Scientist: How does an antibody recognize a surface where acidic side chains, arginines and hydrophobic groups lie close together? That is the problem at this site on a DUF2867 domain-containing protein from Nocardia.

The target sequence is: MPTYELVEIPERAALARSSGTDWDYIDSYEIALPPGAPIDPRKWTRKIFFGNPFPDRECDEREHVTADVLAVLDFVVSVLVDDGTVTITSLVKYRNRWGRRYFAVVRPFHRRLVPWMLARAARSFAR

The starting antibody Fv is: VH: EVQLLESGGGLVQPGGSLRLSCAASGFTFSSYRMSWVRQAPGKGLEWVSSIYYVSGSTYYADSVKGRFTISRDNSKNTLYLQMNSLRAEDTAVYYCARERRRRPRSPDDEPVWGQGTTVTVSS VL: QAVLTQPASLSASPGASASLTCTLRSGISVRLYSIYWYQQKPGSPPQYLLRYFSDELKQQGSGVPSRFSGSKDASANAGILLISGLQSEDEADYYCMIQDRGALVFGGGTKLTVL

Predicted starting complex, target first:
Amino acid sequence: MPTYELVEIPERAALARSSGTDWDYIDSYEIALPPGAPIDPRKWTRKIFFGNPFPDRECDEREHVTADVLAVLDFVVSVLVDDGTVTITSLVKYRNRWGRRYFAVVRPFHRRLVPWMLARAARSFAR
Amino acid sequence: EVQLLESGGGLVQPGGSLRLSCAASGFTFSSYRMSWVRQAPGKGLEWVSSIYYVSGSTYYADSVKGRFTISRDNSKNTLYLQMNSLRAEDTAVYYCARERRRRPRSPDDEPVWGQGTTVTVSS
Amino acid sequence: QAVLTQPASLSASPGASASLTCTLRSGISVRLYSIYWYQQKPGSPPQYLLRYFSDELKQQGSGVPSRFSGSKDASANAGILLISGLQSEDEADYYCMIQDRGALVFGGGTKLTVL
Repeated sequence: MPTYELVEIPERAALARSSGTDWDYIDSYEIALPPGAPIDPRKWTRKIFFGNPFPDRECDEREHVTADVLAVLDFVVSVLVDDGTVTITSLVKYRNRWGRRYFAVVRPFHRRLVPWMLARAARSFAR
Repeated sequence: EVQLLESGGGLVQPGGSLRLSCAASGFTFSSYRMSWVRQAPGKGLEWVSSIYYVSGSTYYADSVKGRFTISRDNSKNTLYLQMNSLRAEDTAVYYCARERRRRPRSPDDEPVWGQGTTVTVSS
Repeated sequence: QAVLTQPASLSASPGASASLTCTLRSGISVRLYSIYWYQQKPGSPPQYLLRYFSDELKQQGSGVPSRFSGSKDASANAGILLISGLQSEDEADYYCMIQDRGALVFGGGTKLTVL
């Protein structure tokens, strides 16, 4: 079973780091790149999310950034394939106090679901 | 026990060359990013160069780019810094550093530095 | 503009607390970086103290007393090293560092005097 880990945002997540400076919530989950897995970050996004549910923002050879605006918050998702790892980073900005309350409810599910999806994607590519 | 032992420092005239070595022991050298950091007399710490293990990518401070070359020999557990076209401002103590690996609650999860080797560039 | 700015000196009394700041330049956010802290005494190499990204993602260096701690002041765009219960051996130079796009970036250092 691939093992994920909570980490700081990777130093080389340049697209995520340039996407804003006033984030209210940040997390990153990292997993080892399985042997033979794709290095294309778009393929990782599609595997993790069963497609591409969020609008593309930017992409380069190592990092794919998607983002969306909800009624009460904005968010960015970055998938970085670099240095023998795959890292998914979530950045959230609350538009108002209702966004803060909404994400307080969502946060525990987010912190379980995102790393589970990453690990599942890694298992799928390892076959 | 993790150890980093620098050598190869000395006195050299401007325009000369030196090669610094850093002998590593107590860890799997080939699995770590490595760096050189220097400190001029009475001054602060200045990053010089880094070499990554997975990609093999090298990075240099602008002040040394084109003159210094970082390399590694994993069979000898040794990091090198080839310094060419040396200038008076390159005078410093040069430290070898091992970057951490993300291994929570492990000695791997912290950086390690050597004792340094002194380079003096003077006519 | 320097990427990391530290005050050149700080004085504090034995037993008191010292709060050393490491301010990132405008255009980059302290929230996105792990702040590494090093102590250096005269004639010795720098010694790793700790790093701080968040309360969930921090690490105390081996053998570093718990009176050393890291934090951030996001409104000031700064990392903070707090030294409580100051002792005379804490008199040293203190450097902050971040990793940025393959480089290690150091602050100019703060000389802490305990008197």

Colleague: We can compare variants, each made from the best design so far, which we call the parent. The structures and binding changes are all computational predictions, not experimental observations. Residues are numbered sequentially along each chain, without an antibody numbering scheme.

Scientist: What happens with light-chain Q99E and A103S, both in CDR-L3?

Colleague: The pair is predicted to be tolerated, with essentially no change, so the starting design stays the parent. Light-chain Q99 rests against target E11, and glutamate keeps that contact despite the like charge. Heavy-chain R102 gains a salt bridge to target E11, which may compensate. Neither alanine nor serine at light-chain 103 steadily engages the target.

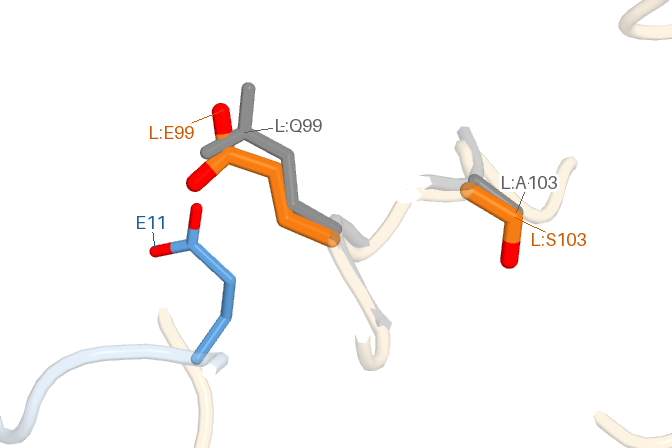
Light-chain Q99E and A103S with target E11; in close-ups, old side chains are gray, new ones orange and target residues blue. These views use one predicted model apiece and draw its polar contacts as dashes; the text follows the consensus of the predictions, so the two can differ.

Scientist: And light-chain L32E, in CDR-L1?

Colleague: It is predicted to impair binding severely. The leucine lies against target W23 and I26. Glutamate retains the I26 contact and the backbone hydrogen bond to target R17, but loses the tryptophan. A carboxylate probably pays heavily for shedding water beside this hydrophobic patch.

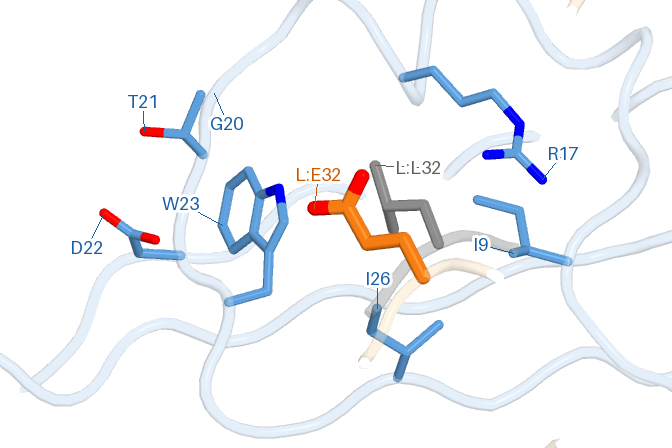
Light-chain L32E with target residues including R17, W23 and I26.

Scientist: What does heavy-chain Y53R do in CDR-H2?

Colleague: This mutation is predicted to improve binding, and the design becomes the parent. Tyrosine only grazes target D83, whereas the long, positive arginine forms a salt bridge with it. That apparently outweighs losing the bridge from heavy-chain R33 to the same aspartate, along with light-chain Y33's packing against target R17.

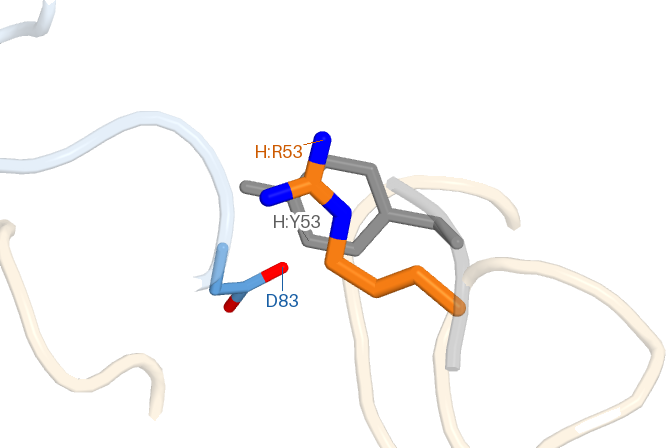
Heavy-chain Y53R beside target D83.

Scientist: Suppose we combine heavy-chain V54R, R100P and R105S with light-chain E56S.

Colleague: Together they are predicted to be very damaging. Heavy-chain R100, in CDR-H3, loses its salt bridge to target E8, and R105S removes a faint contact with target L6. In CDR-L2, light-chain E56S gives up both packing against target L6 and a bridge to target R111. The new heavy-chain R54 does touch target D83. The lost charge pairs are plausible causes, but no mutation is isolated.

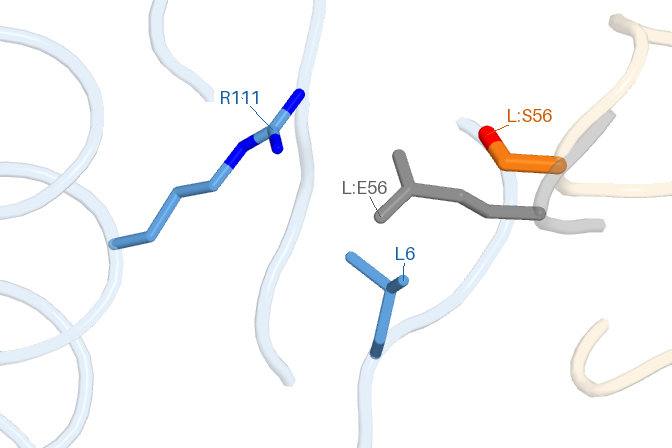
Light-chain E56S with target L6 and R111.

Scientist: How about heavy-chain S55D with light-chain S34D?

Colleague: That design is predicted to be advantageous, and both mutations carry forward. Heavy-chain S55 in CDR-H2 has no stable partner, while aspartate bridges to target R12 and R62, despite nearby target D82 and D83. Light-chain D34 in CDR-L1 trades serine's hydrogen bond to target E8 for a like-charge contact, while heavy-chain R102 gains a bridge to that glutamate. The chemistry points to heavy-chain D55 as the source of the gain, though this design cannot separate the two.

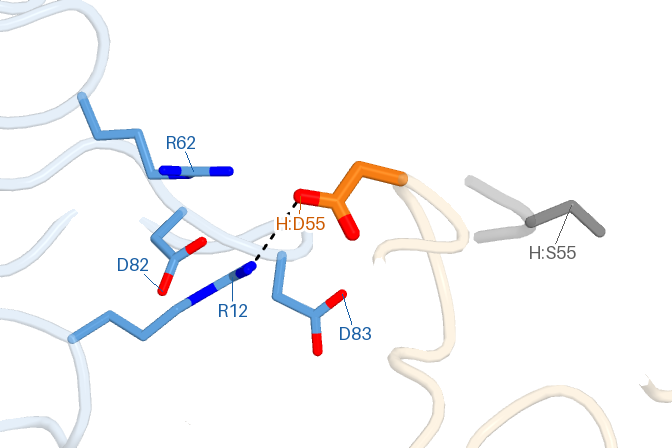
Heavy-chain S55D with target R12, R62, D82 and D83, the old binder laid onto the new pose.

Scientist: What comes of heavy-chain V54N and D55T plus light-chain D34S and L57Y?

Colleague: They are predicted to impair binding greatly. Heavy-chain T55 cannot keep the bridges to target R12 and R62, and heavy-chain N54 loses the packing and backbone hydrogen bond to target D83. Light-chain S34 recovers its hydrogen bond to target E8, while L57Y shifts packing from target L6 and V7 to V7 and E8. Restoring the serine evidently cannot offset the other changes.

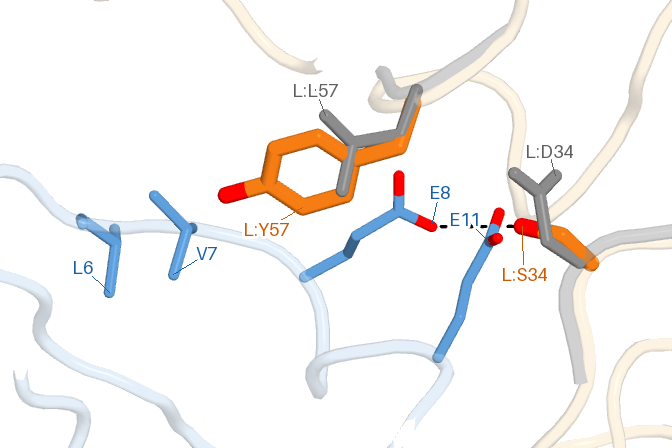
Light-chain L57Y and D34S with target L6, V7, E8 and E11, the old binder laid onto the new pose.

Scientist: Consider heavy-chain R100P and P104L with light-chain S29N and E56D.

Colleague: This combination is predicted to be damaging. Target E8 loses its salt bridges to heavy-chain R100 and R102 and to light-chain framework residue R51, which may be the main cost. The shorter light-chain D56 no longer reaches target L6 or R111, and heavy-chain P104L removes a marginal contact with target E5. Light-chain N29 gains a hydrogen bond to the backbone of target T21, without rescuing the design.

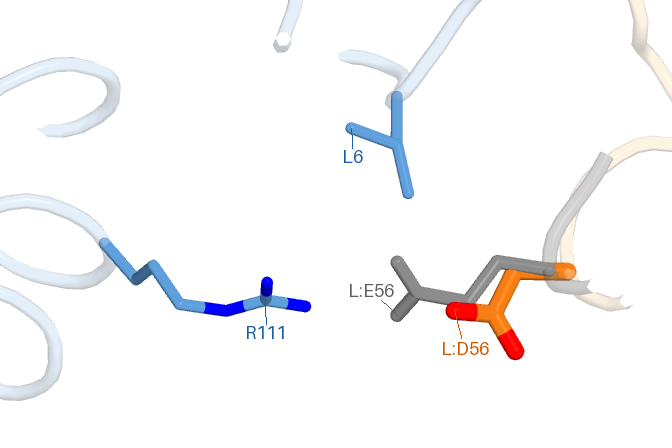
Light-chain E56D with target L6 and R111.

Scientist: And heavy-chain R53P together with light-chain F53Y, E56D and R101S?

Colleague: These are predicted to improve binding, and all four pass into the new parent. Heavy-chain P53 still lies against target D83, but without the salt bridge or hydrogen bonds. Light-chain Y53 keeps target E8 and loses I9, while light-chain D56 lets go of target L6 and R111. Light-chain S101 preserves a backbone hydrogen bond with target E11 but leaves target A14. Heavy-chain Y52 gains packing against target E11, yet the changes are mostly losses, so the contacts do not explain the improvement.

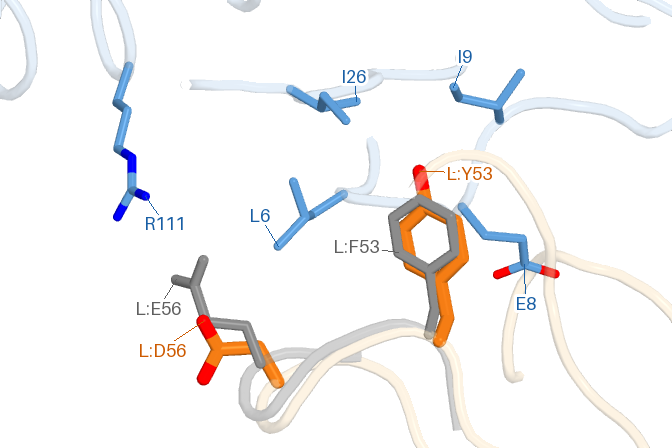
Light-chain F53Y and E56D with target L6, E8, I9, I26 and R111.

Scientist: What about two lysines, heavy-chain Y52K and light-chain G102K?

Colleague: They are predicted to be highly damaging. Heavy-chain Y52 hydrogen-bonds to target E11 and packs against E11 and R12. Lysine replaces those contacts with a positive charge near target R12 and R62, and heavy-chain D55 loses its bridge to R12. Repulsion is a reasonable suspect, although light-chain G102K in CDR-L3 also loses glycine's glancing contact with target E11 and R12.

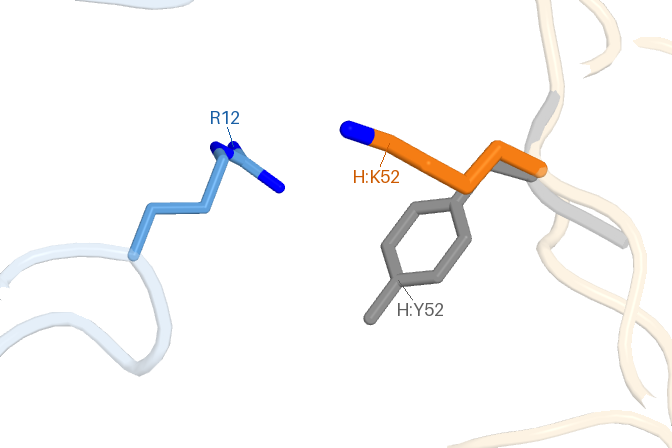
Heavy-chain Y52K near target R12, the old binder laid onto the new pose.

Scientist: How does heavy-chain P104N with light-chain Y53I fare?

Colleague: The pair is predicted to impair binding. Heavy-chain N104 just brushes target E5, where proline has no lasting contact. Light-chain I53 packs against target E8, as tyrosine does, while light-chain R31 loses its packing against target I26. A branched side chain may fit less well than a flat ring, but these small changes offer no clear explanation.

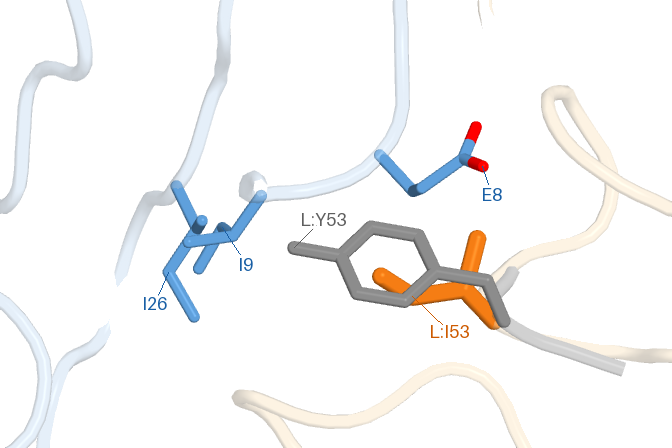
Light-chain Y53I with target E8, I9 and I26.

Scientist: Take heavy-chain R33Y and S57A with light-chain L32I and G102M.

Colleague: That set is predicted to be severely damaging. No reliable binding arrangement emerges, so only the parent's contacts can guide us. There, heavy-chain R33 bridges to target E11, and heavy-chain S57 hydrogen-bonds to target R12 and R62; the mutations remove the charge and hydroxyl involved. Light-chain L32 nestles among target I9, R17, W23 and I26, and light-chain G102 skims target E11 and R12, so altered shape or added bulk could also matter.

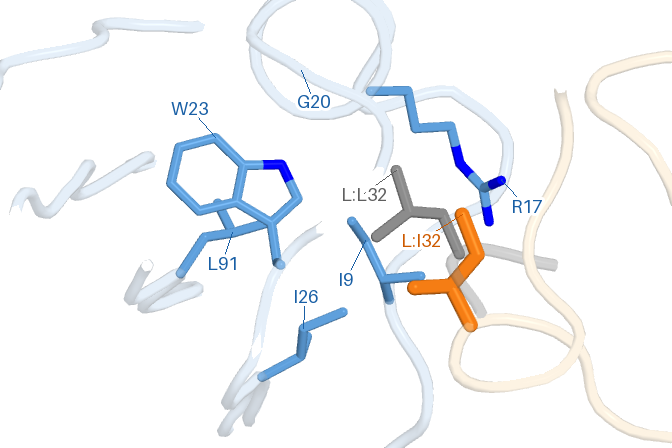
Light-chain L32I with target residues including I9, R17, W23 and I26.

Scientist: What follows from heavy-chain Y52N and D55N with light-chain G27N and G102Q?

Colleague: They are predicted to impair binding sharply, and the antibody cannot be placed with confidence. The heavy-chain asparagines lack the ring that meets target E11 and R12 and the charge that pairs with target R12 and R62. Those losses could explain it, though replacing the light-chain glycines, G27 near target T21 and G102 near target E11, might also disturb their loops.

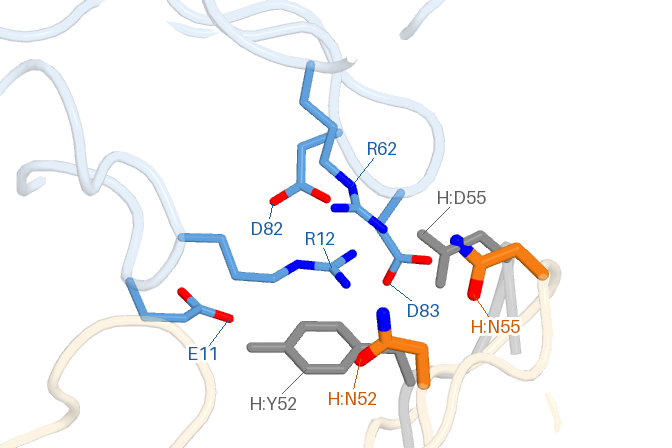
Heavy-chain D55N and Y52N with target E11, R12, R62, D82 and D83, the variant laid onto the parent's pose.

Scientist: And heavy-chain D55T and P104L alongside light-chain L57H and Q99Y?

Colleague: This design is predicted to be very damaging, with a complex too uncertain to read. Heavy-chain D55T removes the charge facing target R12 and R62, a loss shared with other poor designs. In the parent, light-chain L57 covers target L6 and V7, which may suit polar histidine less. Light-chain Q99 hardly meets target E11, and heavy-chain P104 has no consistent partner. The blame cannot be apportioned.

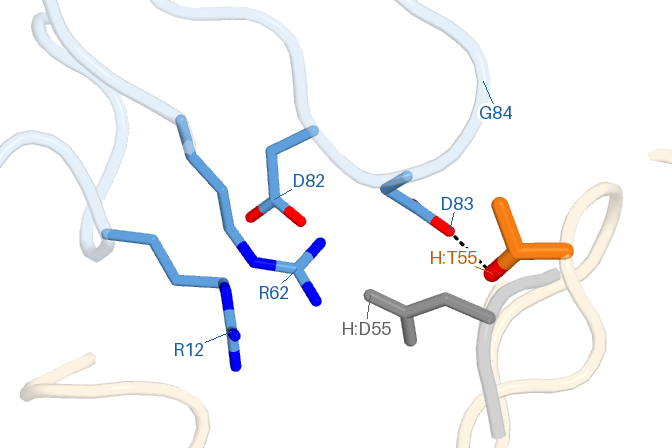
Heavy-chain D55T with target R12, R62, D82, D83 and G84.

Scientist: What does heavy-chain R102G do by itself?

Colleague: It is predicted to impair binding. In the parent, this CDR-H3 arginine lies along target E8, P10 and E30 and forms salt bridges with target E11 and E30. Glycine maintains none of that. The single mutation shows that the position matters in the model, probably through both charge and reach, although glycine may also loosen the loop.

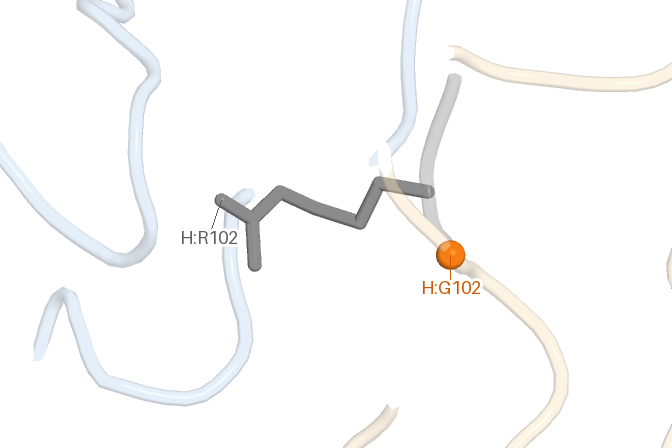
Heavy-chain R102G, the old binder laid onto the new pose, with no target residue close enough to be drawn.

Scientist: How about heavy-chain V54I, Y59D and R102E with light-chain Y53H?

Colleague: The combination is predicted to be strongly damaging and yields no trustworthy pose. Heavy-chain R102E reverses the charge that pairs with target E11 and E30, so repulsion seems likely. The other mutations also alter contacting residues: heavy-chain V54 meets target D83, heavy-chain Y59 hydrogen-bonds to target R12, and light-chain Y53 rests on target E8. Any of them could contribute.

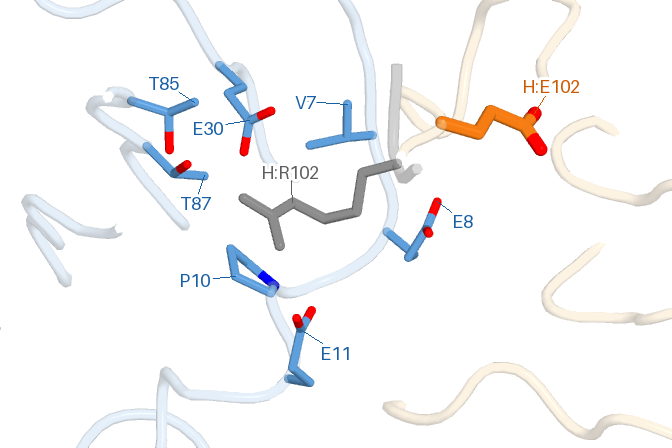
Heavy-chain R102E with target residues including E8, P10, E11 and E30, the variant laid onto the parent's pose.

Scientist: What is the effect of heavy-chain R33E with light-chain R31H?

Colleague: These mutations are predicted to be damaging. In CDR-H1, heavy-chain R33E turns a salt bridge with target E11 into a meeting of like charges, and heavy-chain R102 loses its bridge to that glutamate too. Light-chain R31 hydrogen-bonds to the backbone of target W23 and packs against target I26, whereas histidine scarcely reaches either. Both mutations plausibly carry a cost.

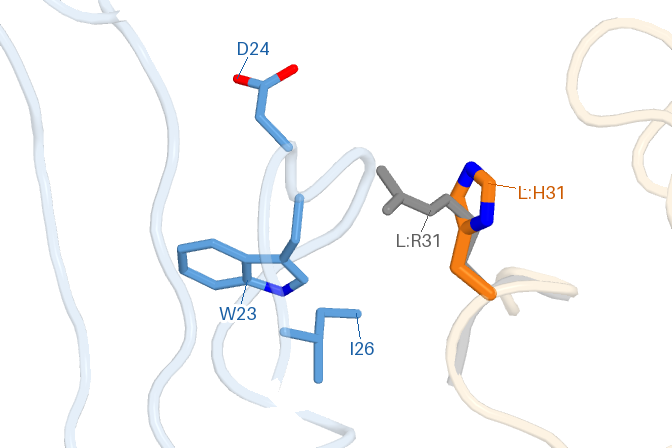
Light-chain R31H with target W23, D24 and I26.

Scientist: And heavy-chain D55Y?

Colleague: On its own, it is predicted to impair binding, so the parent stays. Tyrosine packs against target D83 but forfeits the bridges to target R12 and R62, and heavy-chain S57 loses its hydrogen bond to R12. This suggests that pairing with the arginines is worth more than relieving the repulsion from target D82 and D83.

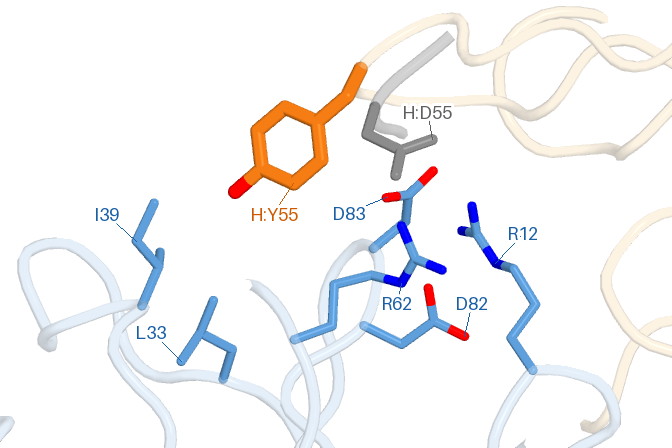
Heavy-chain D55Y with target residues including R12, R62, D82 and D83.

Scientist: Which design ranks highest overall?

Colleague: The one carrying heavy-chain Y53P and S55D with light-chain S34D, F53Y, E56D and R101S, relative to the start. It is predicted to bind far better than the starting design, and its interface is modelled with confidence.

Its sequence is: VH: EVQLLESGGGLVQPGGSLRLSCAASGFTFSSYRMSWVRQAPGKGLEWVSSIYPVDGSTYYADSVKGRFTISRDNSKNTLYLQMNSLRAEDTAVYYCARERRRRPRSPDDEPVWGQGTTVTVSS VL: QAVLTQPASLSASPGASASLTCTLRSGISVRLYDIYWYQQKPGSPPQYLLRYYSDDLKQQGSGVPSRFSGSKDASANAGILLISGLQSEDEADYYCMIQDSGALVFGGGTKLTVL

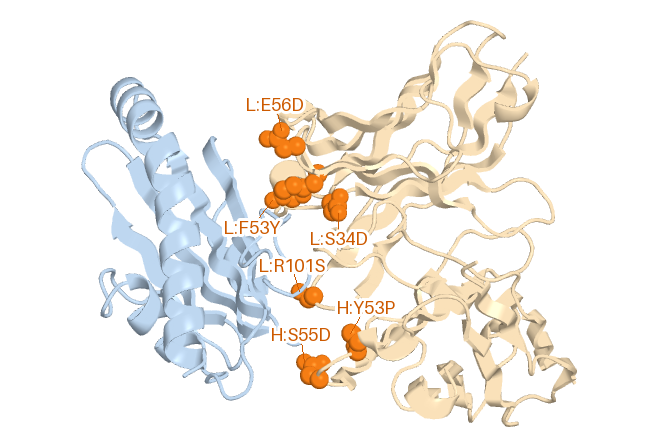
The whole final complex, with the target pale blue, the binder pale orange and side chains that differ from the start as orange spheres.

Scientist: So what does this target want from a binder?

Colleague: The predictions favor matching charge locally. Target E8, E11 and E30 call for arginines, supplied by heavy-chain R33, R100 and R102 and light-chain R51. Target R12 and R62 call for an acid at heavy-chain 55, supported by hydrogen bonds from heavy-chain S57 and Y59, with the ring of heavy-chain Y52 against target E11 and R12. The patch around target W23 and I26 favors a hydrophobic side chain, light-chain L32, while light-chain L57 covers target L6 and V7.

Single mutations support light-chain L32 and heavy-chain D55 and R102 most directly; the other preferences are inferred from contacts and combined mutations. The predictions argue against putting an acid on the hydrophobic patch, removing the charge at heavy-chain 55, pointing a lysine at the target's arginines, or stripping or reversing the positive charges that face its glutamates.